# Side-chain substitutions in a minibinder against an L,D-transpeptidase domain

The starting design was a helical minibinder of 92 residues, modeled against an L,D-transpeptidase catalytic domain-containing protein from Campylobacterota. Helix 1 lay across the target's strands and one of its loops, helix 2 met a neighboring helical turn, and helix 3 made sparser contacts.

Target sequence: MKALENQIPSLHGDIYVHVDLSDQIMNIYKGDTLVYSWFVSTATEGLVTPTGKYRPYHTEKMHFSKQFDNSPMPWSVFFKDGFAIHGTEYVRSLGYKASHGCVRLHPENAHKLYGLVHQHGYDGVKIHITD

Starting binder sequence: ENMTYEEFLKEAFKFMRGIKDDAREEFLEQNPDEDDDDEIEEKFDEFLKEVLDEHWDDIMEEMEEFFRENPGLSRENREEFRRLFEVDFRDN

Folding the sequences together gives this model.
Amino acid sequence: MKALENQIPSLHGDIYVHVDLSDQIMNIYKGDTLVYSWFVSTATEGLVTPTGKYRPYHTEKMHFSKQFDNSPMPWSVFFKDGFAIHGTEYVRSLGYKASHGCVRLHPENAHKLYGLVHQHGYDGVKIHITD
Amino acid sequence: ENMTYEEFLKEAFKFMRGIKDDAREEFLEQNPDEDDDDEIEEKFDEFLKEVLDEHWDDIMEEMEEFFRENPGLSRENREEFRRLFEVDFRDN
Repeated sequence: MKALENQIPSLHGDIYVHVDLSDQIMNIYKGDTLVYSWFVSTATEGLVTPTGKYRPYHTEKMHFSKQFDNSPMPWSVFFKDGFAIHGTEYVRSLGYKASHGCVRLHPENAHKLYGLVHQHGYDGVKIHITD
Repeated sequence: ENMTYEEFLKEAFKFMRGIKDDAREEFLEQNPDEDDDDEIEEKFDEFLKEVLDEHWDDIMEEMEEFFRENPGLSRENREEFRRLFEVDFRDN
């Protein structure tokens, strides 16, 4: 039984995180099943949230961005070159482009994603950012 | 016929987006000279909070009318819809 589990991907299945830059929505799938949809805010006009396929590589329960006036970044999930998915205090402004490149979530939703990353490990979570 | 979960989420986001977009348009008309994205984010958050507080009963009635027009929507999905909307209201 244990040897077979080592040959099979995670018992909880893969977590797939899709960020749609055009719609400003994040969709989270467990396997093929959509389990969450959330408003996000990504890079404002003239700045870039990088499209592509990523995996988390670092997490912080609370991060303060030195580049952007020490702004709080609760439940940060880093995916590329210092870009992160994280919570914001301005939850009602979610759904509109506003950031310098990070993906902003409601803090409760950022906490849920942070939890999924820790439950499945970095290799168990795929992040796909598309236009 | 029952609405799939994905169809439910699409409708829920369409409903919420409509309210946000209407408020956003009004906010930007009232603040035409504001060009600082951080200030816009903070000020719009407060503006929408006031709009939602002022019109909450009307918005909830519109949501209940949507539920009546979609009897295939499960009780669990209706509760999820209300919770999704409340998340956008939460002051953290």

Binding was never measured; every structure and outcome here was computed. Each candidate was built on the incumbent, the best design so far, and compared with it. Substituted residues belong to the binder, and the partners they touch belong to the target.

## Leu9Met, Phe44Arg, Asp45Ala and Arg83Leu

Leu9 touched target Leu34, Phe44 lay against Ser93 and Tyr96, Asp45 hydrogen-bonded to the Val91–Ser93 stretch, and Arg83 sat near the like-charged Lys112. Owing to these substitutions, the predicted complex weakened greatly. No reliable pose emerged, perhaps because alanine could not replace Asp45's carboxylate.

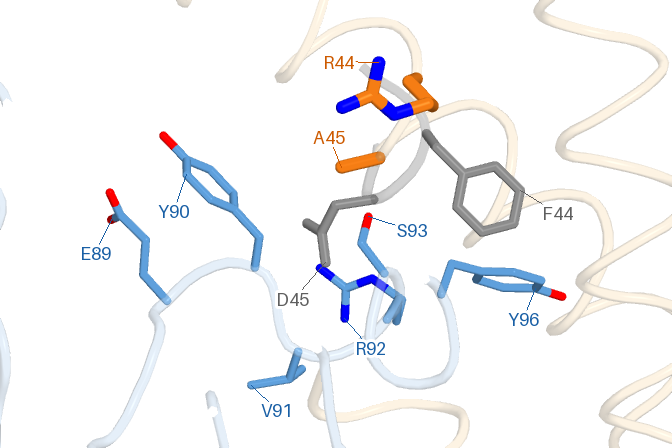
Asp45Ala and Phe44Arg, overlaid on the earlier pose near target Arg92 and Tyr96, with old side chains gray, new ones orange and target residues blue. Throughout, dashed lines are the polar contacts of just the one model drawn; the text follows the consensus of the predictions, so the two can differ.

## Lys20Gly, Glu42Asp, Phe44Tyr and Asp88Glu

Lys20 lay against target Phe39 and Tyr96 and hydrogen-bonded to the backbone at Arg92 and Leu94. Glu42 touched Tyr90, Phe44 touched Ser93 and Tyr96, and Asp88 touched Phe39. This candidate fell far below the incumbent in prediction. The binder shifted, Gly20 only grazed Tyr96, and Asp42 approached the like-charged Glu89. Losing the lysine side chain plausibly contributed.

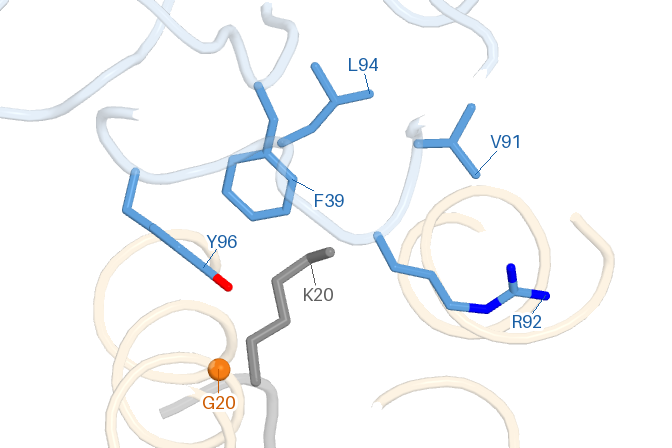
Lys20Gly beside target Phe39, Arg92 and Tyr96.

## Arg17Glu, Glu41Phe, Asp91Gly and Asn92Asp

Arg17 hydrogen-bonded to the target backbone at Asp23 and Gly95, and Glu41 paired with Arg104. The binder's last two residues scarcely reached the target. The variant's modeled grip loosened sharply, leaving its placement uncertain. Charge reversal at 17 or added bulk at 41 may have been responsible.

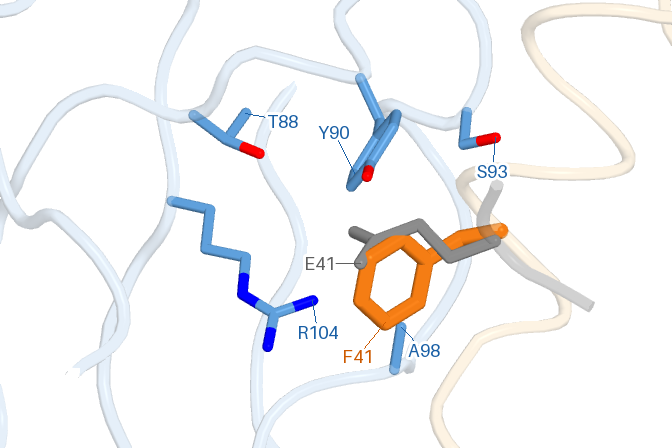
Glu41Phe, overlaid on the earlier pose near target Tyr90, Ser93 and Arg104.

## Arg17Leu, Asp21Ile, Leu48Tyr and Asp88Leu

Arg17 and Asp88 touched target Phe39, Asp21 hydrogen-bonded to Tyr96, and Leu48 rested on Arg92. These substitutions rendered the binder far less sticky in the model, with no dependable pose. Aliphatic side chains at 17 and 21 could not supply the former hydrogen bonds, a possible cause.

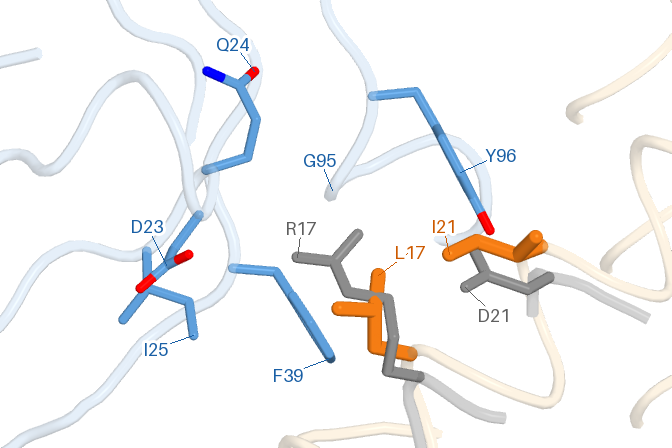
Arg17Leu and Asp21Ile, overlaid on the earlier pose near target Asp23, Phe39 and Tyr96.

## Leu9Phe, Arg17Asn, Lys20Arg and Asp21Glu

Along helix 1, Leu9 touched target Leu34, Arg17 and Lys20 touched Phe39, and Asp21 bonded to Tyr96. When this set was modeled, the complex was severely destabilized and its arrangement unresolved. Charge was conserved at 20 and 21, so side-chain geometry may also have mattered.

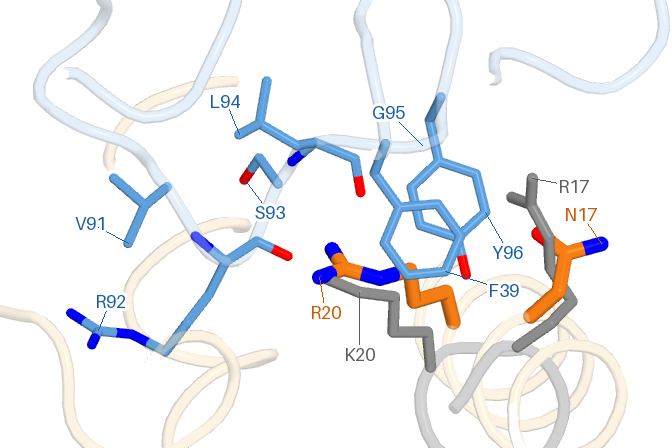
Lys20Arg and Arg17Asn, overlaid on the earlier pose near target Phe39 and Tyr96.

## Phe13Arg, Asp38Glu, Asp45Val and Leu48Trp

Phe13 covered target Ile25, Ser37, Trp38 and Phe39, while Asp38 grazed His100 and Arg104. Asp45 formed a salt bridge with Arg92, which Leu48 also touched. With these substitutions, the predicted complex became much weaker and lacked a credible pose. Placing a charge on a largely hydrophobic patch and removing Asp45's carboxylate were both plausible causes.

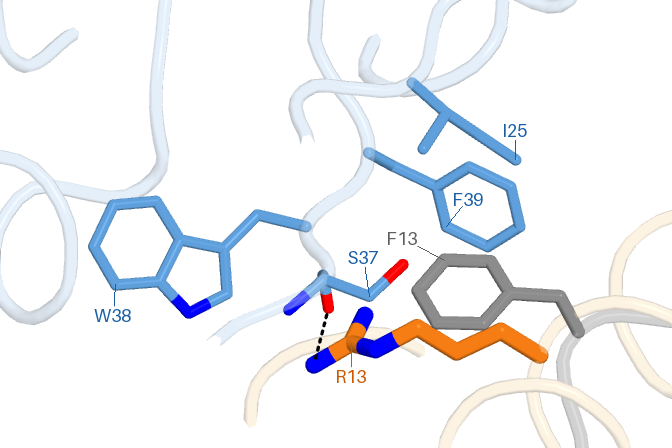
Phe13Arg beside target Ile25, Ser37, Trp38 and Phe39.

## Arg17Lys and Glu41Val

Arg17 touched target Phe39 and bonded to the backbone nearby; Glu41 lay against Tyr90 and Ser93 and paired with Arg104. This candidate outperformed the incumbent in prediction and replaced it. Lys17 lay against both Phe39 and Tyr96, and Val41 retained the Tyr90 and Ser93 contacts. Closer nonpolar packing may have outweighed the lost polar bonds, although neither substitution was tested alone.

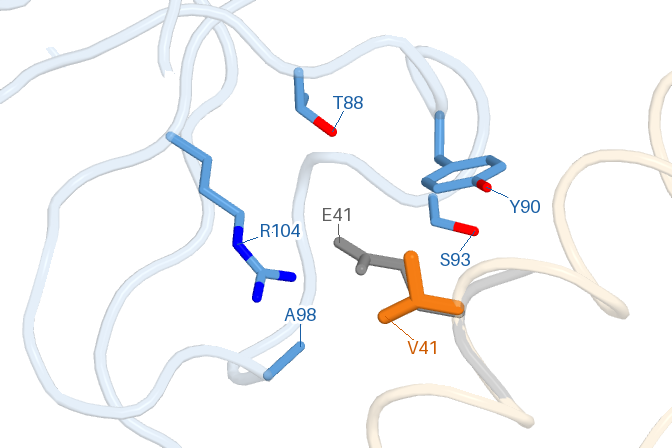
Glu41Val beside target Tyr90, Ser93 and Arg104.

## Lys20Met

Lys20 combined packing against target Phe39 and Tyr96 with hydrogen bonds to the backbone at Arg92 and Leu94. The variant's predicted grip loosened greatly. Methionine preserved the packing but lost those bonds, suggesting that the lysine's amino group anchored this loop.

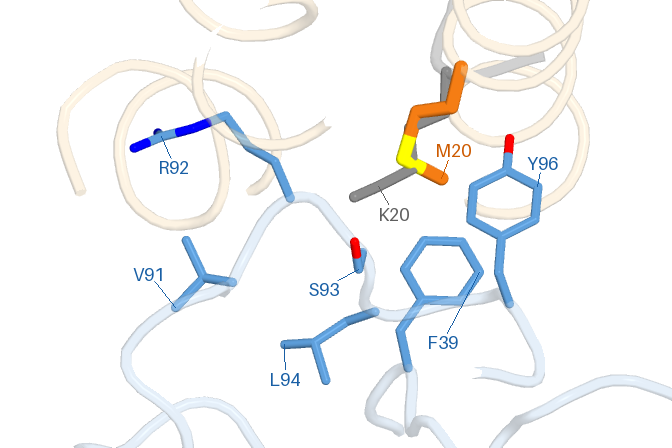
Lys20Met beside target Phe39, Arg92, Leu94 and Tyr96.

## Asp88Asn

In the incumbent, Asp88 of helix 3 only brushed target Val91, Arg92, His106 and Asn109. The substitution made the binder stickier in the model and was carried forward. Asn88 settled against Phe39, where a neutral amide was probably easier to bury than a carboxylate.

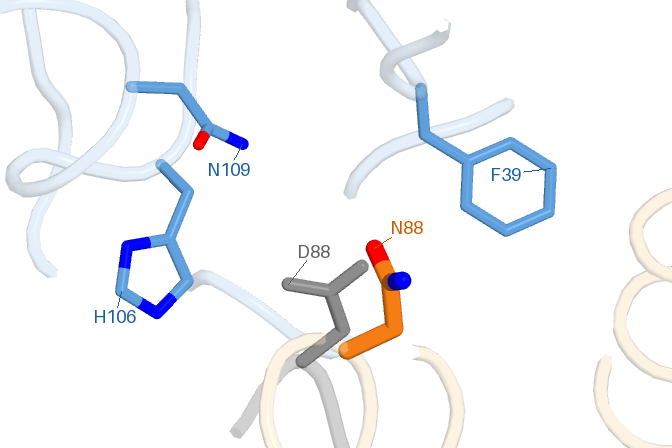
Asp88Asn beside target Phe39, His106 and Asn109.

## Leu9Ala and Leu48Pro

Leu9 touched target Leu34 and Ser37, and Leu48 rested on Arg92. When the pair was modeled, the complex was strongly destabilized. Ala9 scarcely reached Ser37, Pro48 made no lasting contact, and binder Asp37 lost target Thr44. Alanine was probably too short, and proline may have distorted helix 2.

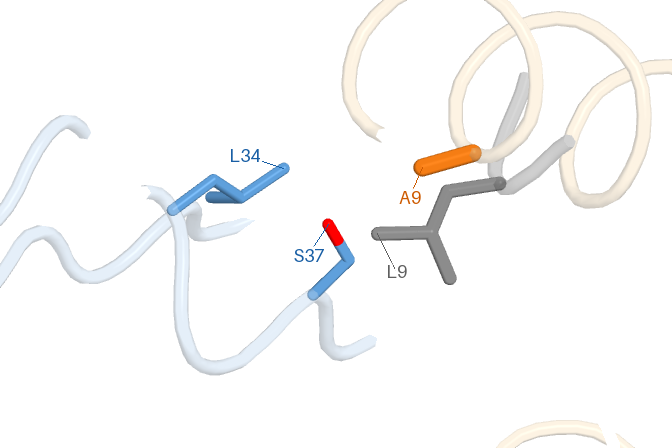
Leu9Ala beside target Leu34 and Ser37.

## Lys17Phe and Asn88Val

Both original residues touched target Phe39, and Lys17 also reached Tyr96. Owing to these substitutions, the predicted complex weakened drastically and could not be placed reliably. A rigid ring may have fitted poorly where the flexible lysine had lain.

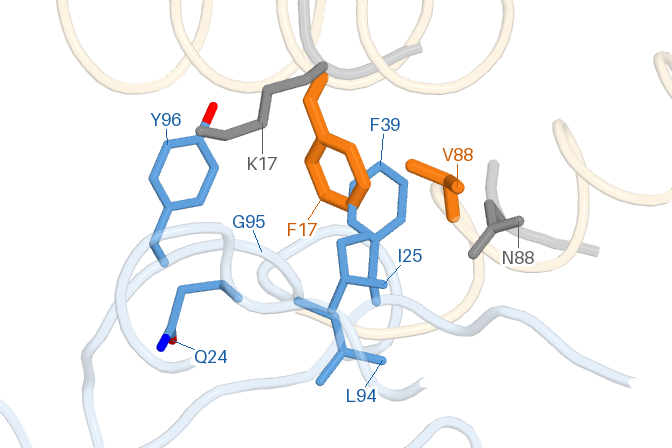
Lys17Phe and Asn88Val, overlaid on the earlier pose near target Phe39 and Tyr96.

## Glu42Ile, Phe44Asp, Asp45Glu and Val87Leu

Glu42 touched target Tyr90, Phe44 touched Ser93 and Tyr96, Asp45 paired with Arg92, and Val87 met His106. This candidate was predicted to underperform the incumbent by far. Glu45 kept the salt bridge and Leu87 reached Glu108, but Asp44 lost contact and Ile42 moved onto Ser93 and Tyr96. Removing the aromatic ring at 44 may have unseated helix 2.

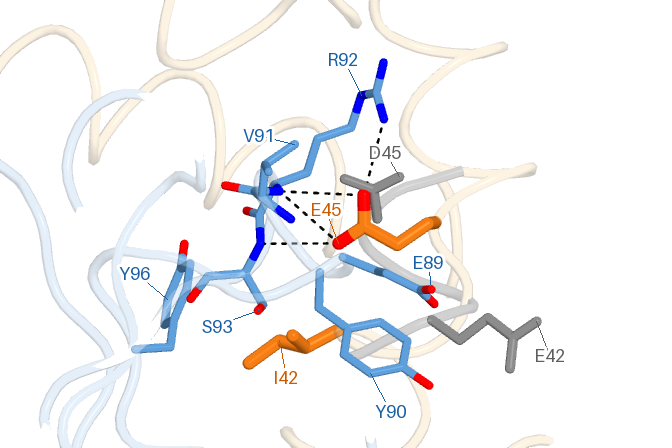
Asp45Glu and Glu42Ile beside target Tyr90, Arg92, Ser93 and Tyr96.

## Lys17Phe and Leu48Asp

Lys17 lay against target Phe39 and Tyr96, and Leu48 against Arg92. The variant's modeled grip loosened severely, and no trustworthy pose remained. This cast further suspicion on Phe17, although losing the leucine's packing could also have contributed.

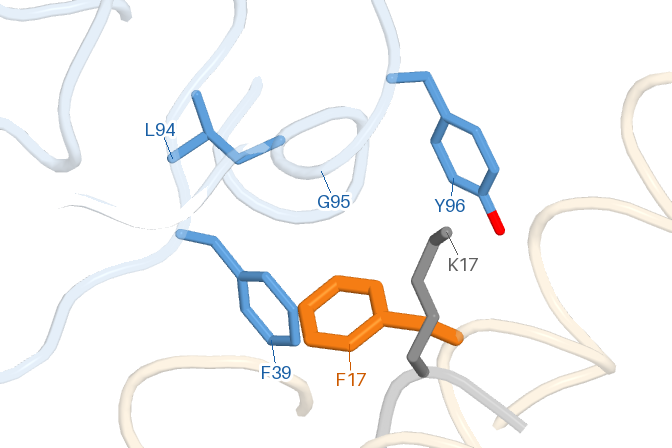
Lys17Phe, overlaid on the earlier pose near target Phe39 and Tyr96.

## Tyr5Leu

Tyr5, early in helix 1, only grazed target Leu34 and Val35. The substitution rendered the binder less sticky in prediction. Leu5 still brushed Leu34, and such faint contacts did not explain the decline.

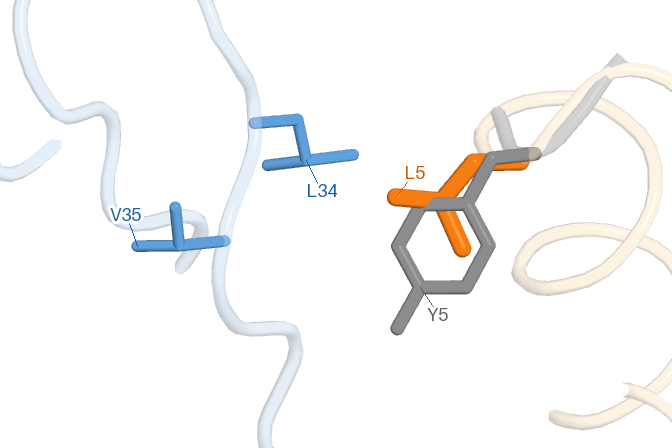
Tyr5Leu beside target Leu34 and Val35.

## Leu9Lys and Asp21Leu

Leu9 touched target Leu34 and Ser37, while Asp21 hydrogen-bonded to Tyr96. When these substitutions were modeled, the complex was greatly destabilized. Lys9 kept only Ser37, Leu21 lost contact, and binder Lys17 and Lys20 both left Tyr96. Asp21 may therefore have held that tyrosine against helix 1.

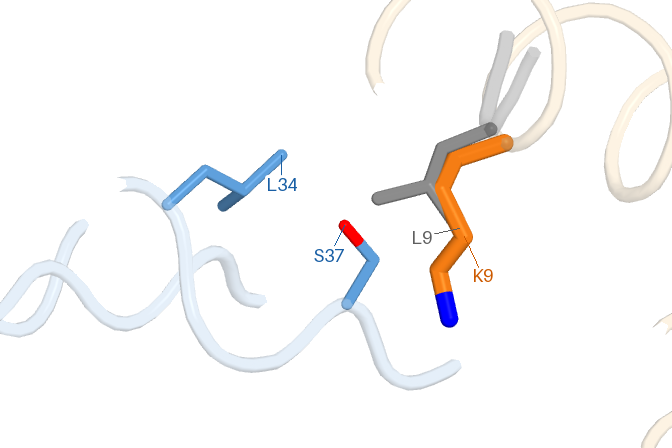
Leu9Lys beside target Leu34 and Ser37.

## Asp45Trp

Asp45 touched target Tyr90, hydrogen-bonded to the backbone at Val91 and Arg92, and paired with Arg92's charge. Owing to this single substitution, the predicted complex weakened greatly and had no reliable pose. The indole could not reproduce the carboxylate's bonds and probably crowded the site.

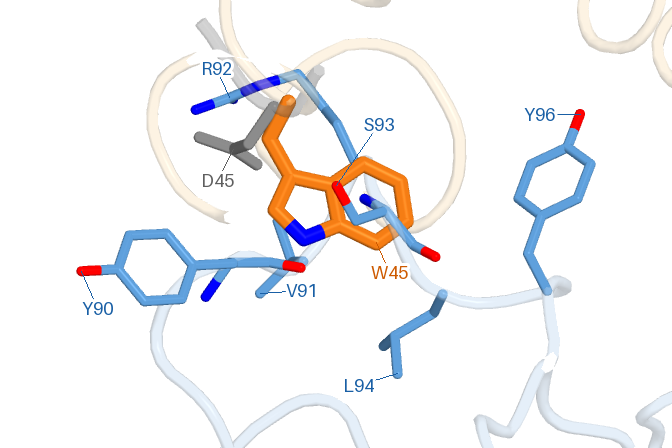
Asp45Trp, overlaid on the earlier pose near target Tyr90, Val91 and Arg92.

## Phe13Met, Asp38Glu, Val87Leu and Phe89Met

Phe13 covered the patch around target Trp38, Asp38 grazed Arg104, and the backbones of Val87 and Phe89 bonded to His106 and Arg92, respectively. This candidate outperformed the incumbent in prediction and succeeded it. Met13 preserved the packing, Glu38 formed a salt bridge with Arg104, Leu87 additionally touched Glu108, and Met89 only brushed Arg92. The longer reach at 38 and 87 may have helped, but neither effect was isolated.

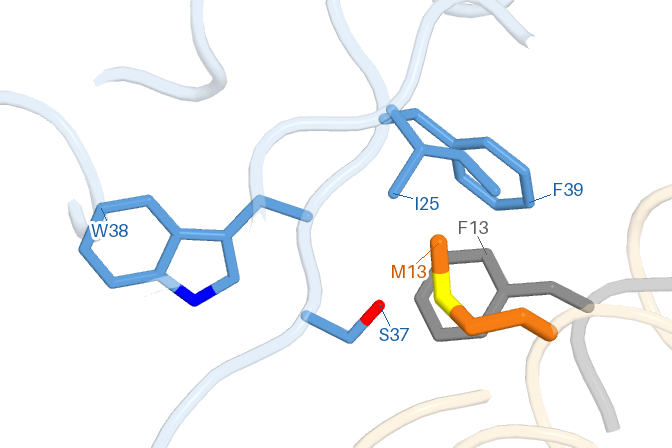
Phe13Met beside target Ile25, Ser37, Trp38 and Phe39.

## The final design

The best design carried Phe13Met, Arg17Lys, Asp38Glu, Glu41Val, Val87Leu, Asp88Asn and Phe89Met. It was predicted to bind far better than the starting design, with a confidently modeled interface.

Final binder sequence: ENMTYEEFLKEAMKFMKGIKDDAREEFLEQNPDEDDDEEIVEKFDEFLKEVLDEHWDDIMEEMEEFFRENPGLSRENREEFRRLFELNMRDN

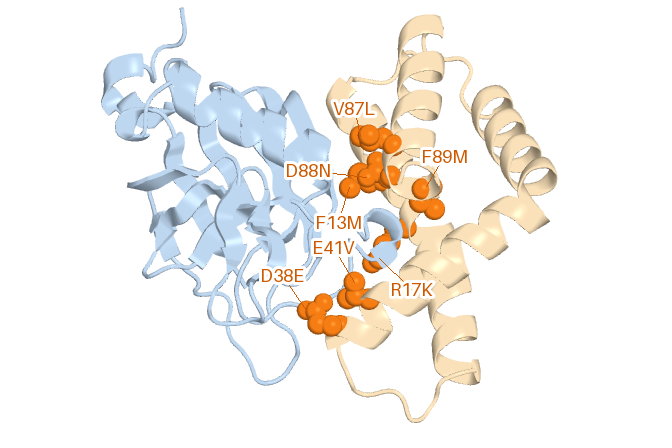
The final complex, with the target pale blue, the binder pale orange and side chains differing from the start as orange spheres.

## What the predictions favored

Single substitutions gave the clearest guidance. The predictions favored binder Lys20 and Asp45, both bonding to the target backbone around Arg92, together with neutral Asn88 against target Phe39 and tyrosine rather than leucine at 5.

Combined substitutions suggested hydrophobic side chains at binder positions 9 and 13 for the target's strands, and Lys17, Asp21 and Phe44 around target Tyr96. They also supported compact Val41 against target Tyr90, Glu38 reaching Arg104, Leu48 on Arg92, and Leu87 beside His106.

The predictions argued against removing the charged groups at binder positions 20 and 45. More tentatively, they disfavored charges at 9, 13 and 44, aromatic rings at 17 and 41, aliphatic residues at 21, and proline within helix 2.